A binder at this site on a DinB family protein, from a candidate division NC10 bacterium, had to cover a chemically mixed surface. Nonpolar side chains on the target's strands lay beside loops rich in serine, glycine, glutamine and charged residues, so burying the former meant also accommodating polar groups that otherwise bond with water. The starting design was a helical minibinder of 73 residues.

Target sequence: MTDPARIQRDMKGTASYLGQVRRQGALRVQAATPALLKRAIAGLGRAALTRRPALGKWSLQEIVCHLADVEVVTGWRYRMILAQSGSPLTAFDQDRWASETNYRRQDPKVALETFAALRRRHLALIRQTPRTAWSRFGIHQERGRVTFRDLVEWEAAHDLNHLAQVTRLRRLLASSRRTRKR

Starting binder: MTEEEAERVAGYYVRASRERLEAMRPRALRWLLRAAEEVMRDHRRSRYLERLARRLKGRLRSVLRARRRARRS

This is the structural model for those sequences.
Amino acid sequence: MTDPARIQRDMKGTASYLGQVRRQGALRVQAATPALLKRAIAGLGRAALTRRPALGKWSLQEIVCHLADVEVVTGWRYRMILAQSGSPLTAFDQDRWASETNYRRQDPKVALETFAALRRRHLALIRQTPRTAWSRFGIHQERGRVTFRDLVEWEAAHDLNHLAQVTRLRRLLASSRRTRKR
Amino acid sequence: MTEEEAERVAGYYVRASRERLEAMRPRALRWLLRAAEEVMRDHRRSRYLERLARRLKGRLRSVLRARRRARRS
């Protein structure tokens, strides 16, 4: 069972980016994310990719795997909302997914490729969705009513939240590299 | 909500287990409660949908009351 306090902290982090998403445009944010992630992991070896910054915090590799899996879930939710408005949007335990499917031993390049390919398909889906369908909705156990518009904006905010996490981790890795240089 | 949307929402949550309803946050439960009440007030809705909404309202109020009692302990 997922820790309610952790869920609330994760949702607050993503929610804090909704203002920026509305200013920049959700599709623009979503379209830029794959290239930003690719640059963030480019040239890093396994040790850097799998290094966790603290107990209970994800490495770069784990973040990329998480984003790929969220894109699978979100793709299903887009389709459920558009085809069966009013459907429940099943929650999942992201920490259990990370541990039980062993993100630490997955291939982050394959995960990134999966994320990028799905994101490309989802951007096309969003662009061709008629405006009258944007008010269709599902029910999320934490968020309540979630429209197609809400989900599109939320996914962009989710990207920004994790990109900030990636930036912080890259800075830590750069600092560690300078410290270890002797 | 359309009639089809209301039937899908009410139908699912009338049949949801108590455990599933209790896993929902109060914000989500309160949205469902308001939706059920709106269906009940709308005289254009089918009698079938009105019955589903009434039953759902009862289930949701029971869950919300139990949560309030638990918080006072």

All structures and binding changes were computed, and none was measured experimentally.

In the starting model, binder helix 1 lay against target residues Q84 to P88 and the strand residues F137 and I139. A binder loop met target Q141 and E142, and helix 3 reached target F137, I139, Q141 and R145. Each mutant was made from and compared with the current lead, initially this design.

## Mutant 1: Y13F

Bearing the Y13F substitution, the binder was predicted to bind the target less strongly. Position 13, in helix 1, rested against target I139 with either ring. The mutation removed only a hydroxyl, and the contacts did not explain the decline.

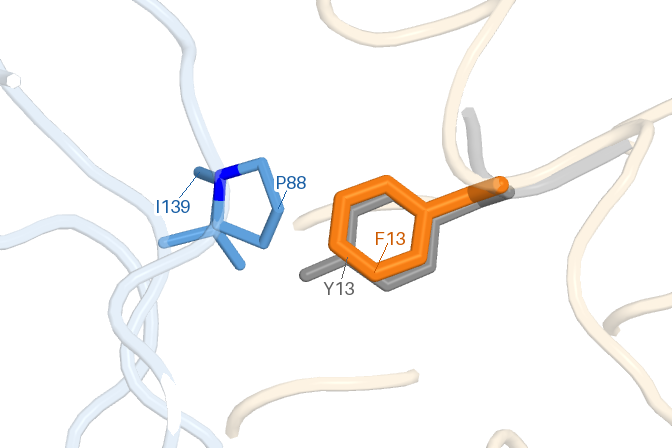
Binder mutation Y13F near target P88 and I139, with the old side chain gray, the new one orange and target residues blue. In every panel, a dashed line is a polar contact in that particular model; only those that persist from model to model count as bonds in the text.

## Mutant 2: R27A, A35V, L52Q

For the R27A/A35V/L52Q variant, predicted binding deteriorated sharply. No reliable complex emerged. Binder R27, in helix 3, had only grazed target E142 and R143, while A35 in the same helix and L52 in helix 4 had no persistent target contact. Replacing leucine with polar glutamine may have disturbed the binder's own packing, but the three effects were not separated.

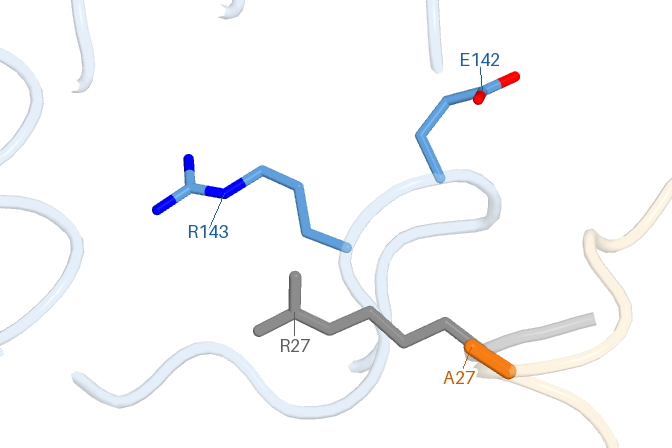
Binder mutation R27A with target E142 and R143.

## Mutant 3: V9I, M24H, W31Y

Together, V9I, M24H and W31Y appeared highly detrimental to modelled binding. In the current lead, V9 touched target G86 and F137, the loop residue M24 met target Q141, and W31 spanned target F137, I139 and R145. Reshaping three packing groups at once plausibly spoiled the fit, although the mutant's placement was too uncertain to show how.

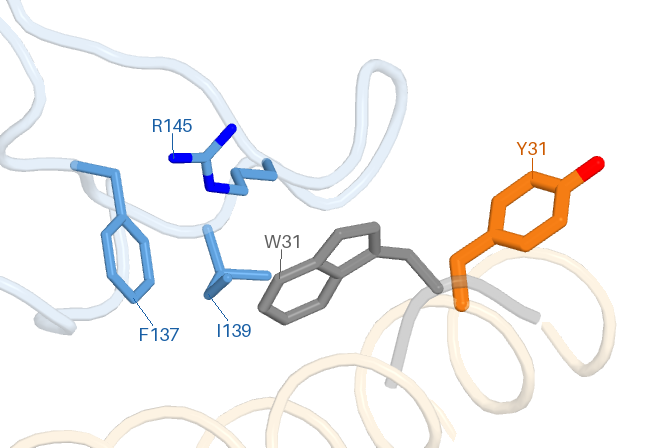
Binder mutation W31Y, overlaid on the earlier design's pose, with target F137, I139 and R145.

## Mutant 4: Y12M

Compared with the current lead, Y12M produced much looser predicted binding. Methionine preserved this helix 1 position's contact with target P88, but binder R8 lost its packing against target G86. A long, flexible side chain may have supported this part of the interface less well than a ring lying against proline.

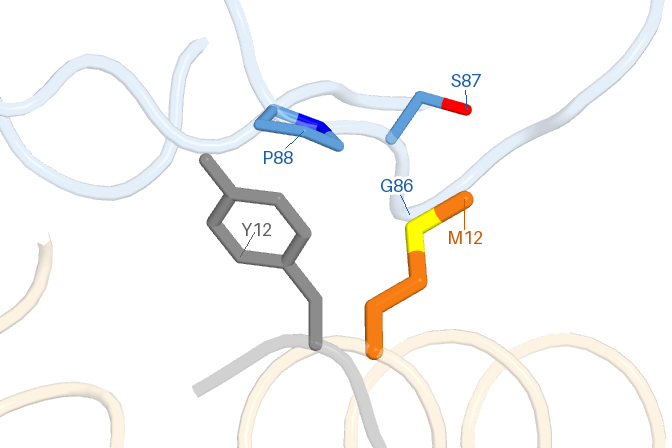
Binder mutation Y12M with target G86, S87 and P88.

## Mutant 5: R8M, V9A, R25H

R8M, V9A and R25H were evaluated together, and this binder was predicted to bind far more weakly than the current lead. Binder R8 had contacted target Q84, G86 and S87 and hydrogen-bonded to the S85 backbone. Methionine, lacking a side-chain donor, kept only Q84. Alanine at position 9 gave up valine's packing on target G86 and F137, whereas H25 retained the backbone hydrogen bond to target Q141 and the contact with E142.

Elsewhere, binder A23 gained a hydrogen bond to target Q141, binder R27 engaged target E142 and R143, and binder A28 lost target Q141. The losses on helix 1 probably outweighed the gains.

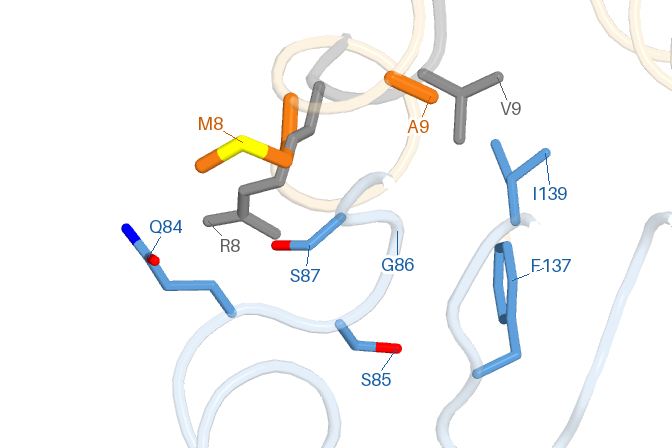
Binder mutations R8M and V9A with target Q84 to S87, F137 and I139.

## Mutant 6: E5S

In terms of predicted binding, E5S was strongly detrimental. Binder E5, in helix 1, had hydrogen-bonded to target S85 and packed against both S85 and F137. Serine still touched S85 but was apparently too short to make the bond or reach the aromatic ring.

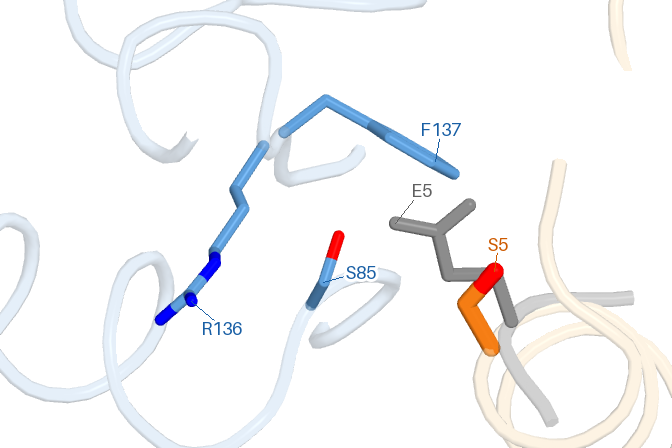
Binder mutation E5S with target S85, R136 and F137.

## Mutant 7: R8L, Y13Q, M24Q, R25E

Bearing R8L, Y13Q, M24Q and R25E, the binder was expected to bind far less strongly. It could not be placed with confidence. Leucine could not reproduce arginine's bond to the target S85 backbone, the glutamines replaced less polar groups beside target I139 and Q141, and glutamate introduced a like charge near target E142. Any of these could have contributed.

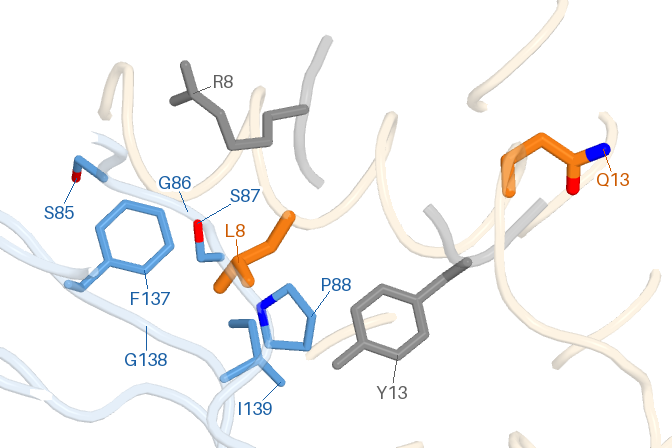
Binder mutations R8L and Y13Q, overlaid on the earlier design's pose, with target S85 to P88 and F137 to I139.

## Mutant 8: E5I, Y12V, R25K, L32G

For the E5I/Y12V/R25K/L32G variant, computed binding deteriorated greatly. Binder I5 still packed against target S85 and F137 but lacked the hydrogen bond. V12 touched target P88 and I139, K25 kept arginine's contacts, and G32 lost a marginal contact with target I139. Binder R27 gained target R143, while binder M1 and V9 lost target F137 and G86, respectively. The missing bond and a helix-destabilizing glycine in helix 3 were both plausible causes. The starting design remained the current lead.

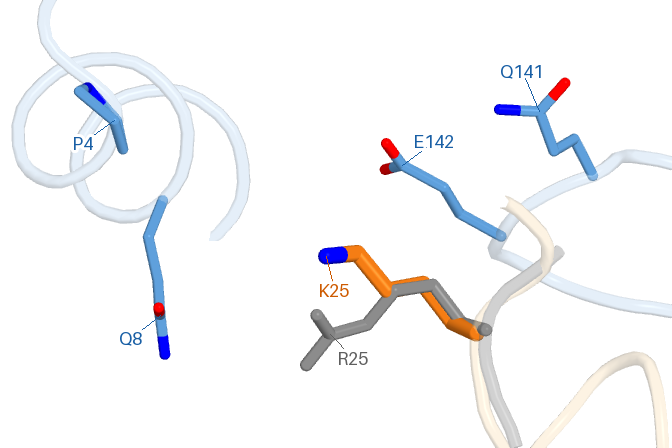
Binder mutation R25K with target P4, Q8, Q141 and E142.

## Mutant 9: Y12T, R20Y, S46D

Together, Y12T, R20Y and S46D appeared beneficial to predicted binding, and all were carried forward. Binder R20, in helix 2, had made no stable target contact, but tyrosine hydrogen-bonded to target T90 and lay against Q141. The compact T12 retained target P88, which binder Y13 now also reached. Loop position 46 made no steady contact before or after. The added tyrosine contacts offered the simplest explanation, though no mutant isolated them.

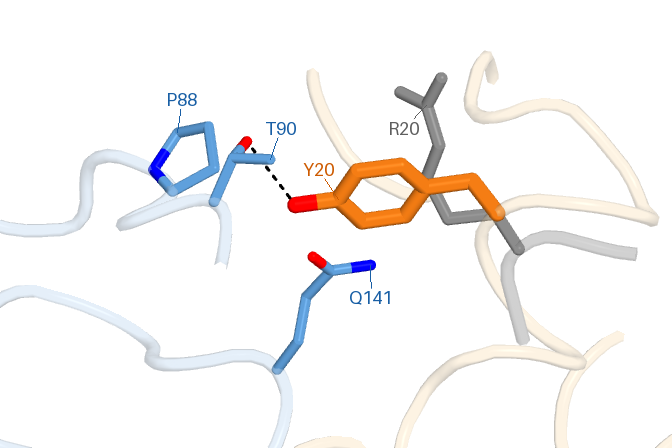
Binder mutation R20Y with target P88, T90 and Q141.

## Mutant 10: E5K

Compared with the new lead, E5K produced far looser modelled binding. No dependable pose was obtained. Glutamate had hydrogen-bonded to target S85 and touched F137. Lysine reversed the charge and could not accept a hydrogen bond, suggesting, as E5S had, that this position needed an acceptor with sufficient reach.

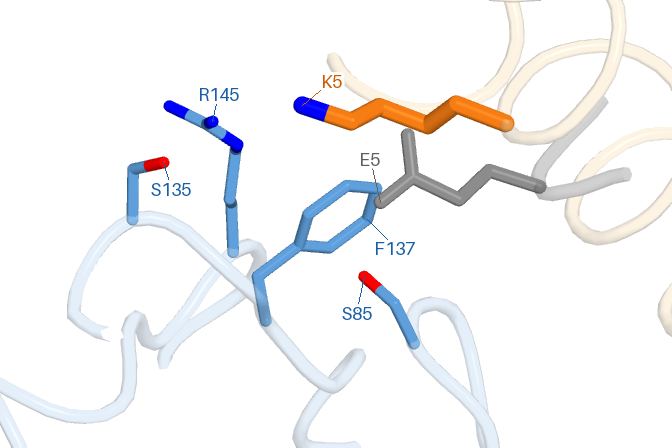
Binder mutation E5K with target S85, S135, F137 and R145.

## Mutant 11: E5K, R8Q, Y13H, Y20R

The combination of E5K, R8Q, Y13H and Y20R was evaluated and predicted to bind much more weakly than the current lead. Its position on the target was unresolved. The mutations replaced both hydrogen-bond partners of target S85, the ring against target P88 and I139, and the tyrosine bonded to target T90. E5K alone had caused a large decline, so little could be inferred about the others.

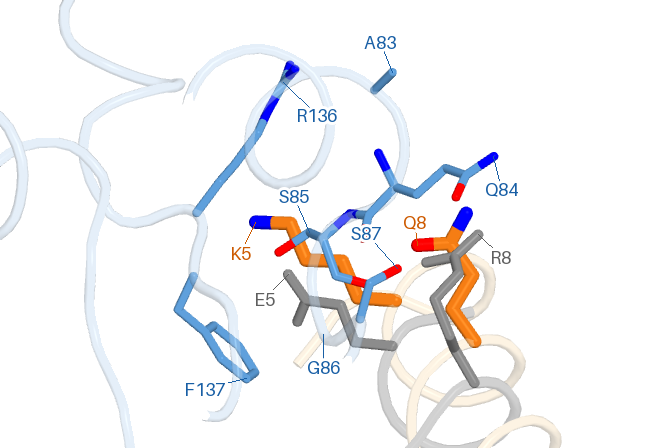
Binder mutations R8Q and E5K with target A83 to S87, R136 and F137.

## Mutant 12: R25G

As far as predicted binding went, R25G was beneficial, and it joined the current lead. Glycine lost arginine's packing against target E142 but kept the hydrogen bond to Q141, which required only backbone atoms. Binder R27 exchanged a bond to the target R143 backbone for packing against that residue. Glycine's wider range of backbone angles may have let the binder loop settle with less strain, since the contacts alone showed no clear gain.

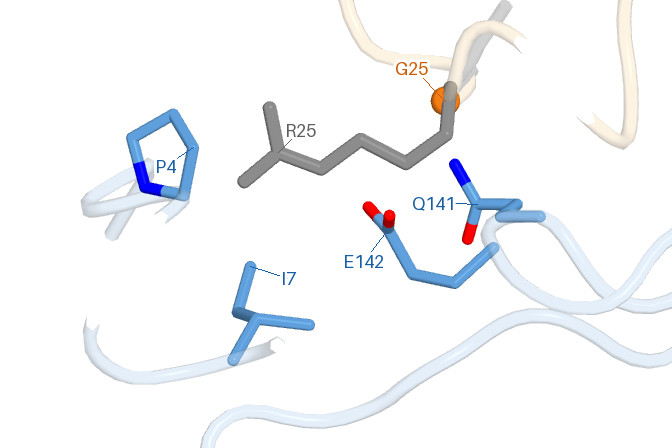
Binder mutation R25G with target P4, I7, Q141 and E142.

## Mutant 13: E5L, V9I, R27I

Bearing E5L, V9I and R27I, the binder was predicted to bind less strongly. L5 preserved packing against target S85 and F137 without the hydrogen bond, and I9 matched valine's contacts with target G86, F137 and I139. I27 merely brushed target E142 to G144, where arginine had packed against R143. Binder M1, R8 and M24 also lost target F137, G86 and Q141, respectively. Added nonpolar character apparently did not compensate for these losses.

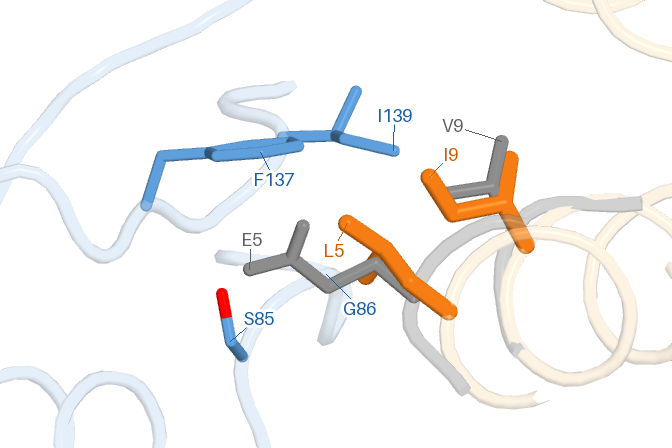
Binder mutations V9I and E5L with target S85, G86, F137 and I139.

## Mutant 14: E5Q, A23H, G25M, R27H

For the E5Q/A23H/G25M/R27H variant, predicted binding deteriorated severely. Q5 kept glutamate's contacts, including the bond to target S85, and H23 remained marginal near target Q141. M25 kept the backbone bond and added packing against target E142, while H27 traded packing on target R143 for bonds to the E142 and R143 backbones. Binder A28 lost target Q141. These contacts did not explain so large a decline, although losing the charge at position 5 or the glycine at 25 may have mattered.

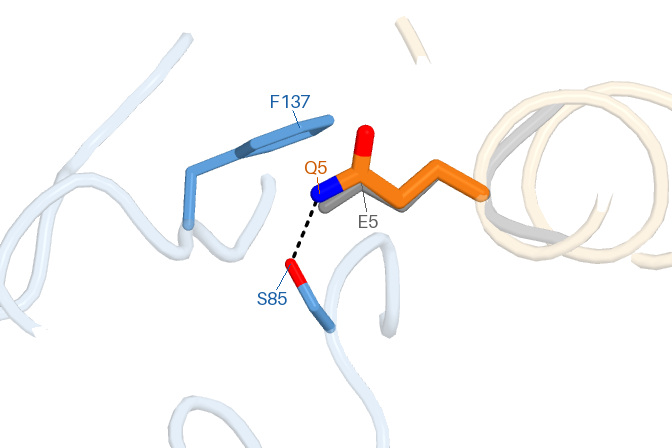
Binder mutation E5Q with target S85 and F137.

## Mutant 15: Y20S, A23G, R27F, L32K

Together, Y20S, A23G, R27F and L32K appeared very detrimental to computed binding. No trustworthy arrangement was found. In the current lead, Y20 engaged target T90 and Q141, A23 grazed target Q141 and E142, R27 met target R143, and L32 rested on target I139. Losing the tyrosine, placing glycine in helix 2 and putting a charge beside isoleucine were all plausible liabilities.

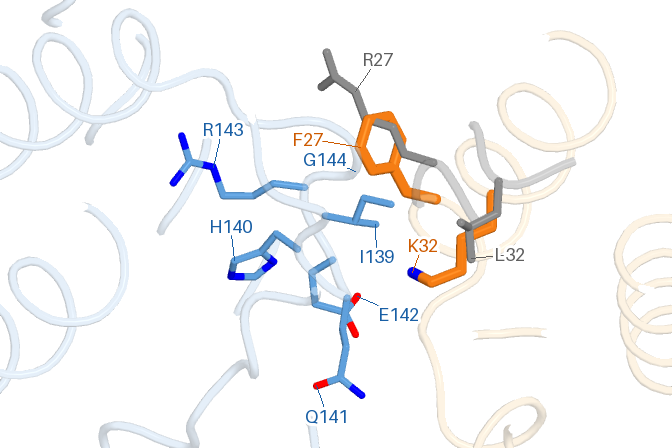
Binder mutations R27F and L32K with target I139 to G144.

## Mutant 16: Y13F, R27Y, W31S, E50Q

Compared with the current lead, Y13F, R27Y, W31S and E50Q produced tighter predicted binding, and all were retained. F13 kept target P88 and I139, Y27 kept target R143, and position 50 in helix 4 still had no steady contact. S31 gave up tryptophan's packing on target F137, I139 and R145, instead touching G144 and hydrogen-bonding to the R145 backbone. Binder E38 gained a salt bridge with target R145 and binder A28 reached target E142, while binder V9 lost target I139.

The smaller residue at 31 may have let helix 3 approach more closely, although its effect was not isolated. Y13F, unfavorable alone in the starting design, was either tolerated in this background or outweighed.

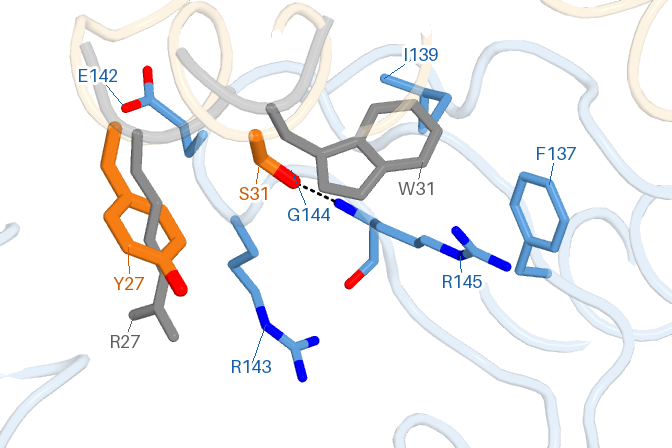
Binder mutations W31S and R27Y with target F137, I139 and E142 to R145.

## The resulting design

Mutant 16 was the best design overall and was predicted to bind far more strongly than the start, with a confidently modelled interface. It carried Y12T, Y13F, R20Y, R25G, R27Y, W31S, S46D and E50Q.

Final binder: MTEEEAERVAGTFVRASREYLEAMGPYALRSLLRAAEEVMRDHRRDRYLQRLARRLKGRLRSVLRARRRARRS

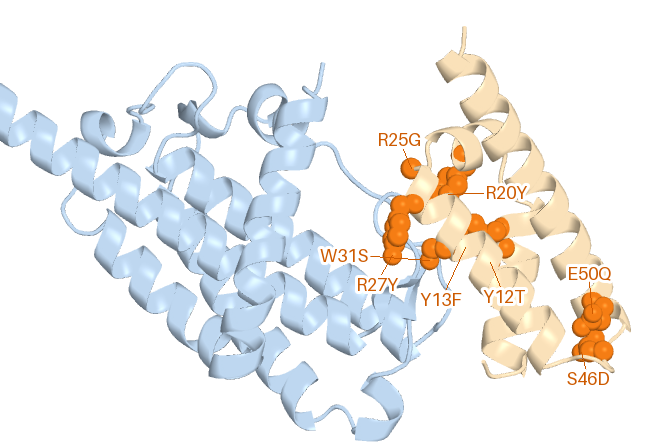
The final complex, with the target pale blue, the binder pale orange and side chains that differ from the start shown as orange spheres.

On helix 1, the predictions favored E5 and R8 as long, charged hydrogen-bond partners for target S85. Around them, binder M1 and V9 covered target F137, a compact T12 met target P88, and an aromatic residue at 13 bridged target P88 and I139. In the middle of the binder, they favored glycine at 25, bonded through its backbone to target Q141, and a design with tyrosine at 20 against the same residue. That tyrosine's bond to target T90 was absent from the final model.

On helix 3, the favored combination placed Y27 against target R143, a small A28 against target Q141 and E142, and nonpolar L32 on target I139, with a small polar S31 and acidic E38 engaging target R145.

The predictions disfavored shortening position 5 to serine or reversing its charge, and every mutant that replaced E5 or R8 fared worse, though most carried other mutations. They also argued against methionine at 12 and, less directly, alanine at 9 and glycine or lysine at 32.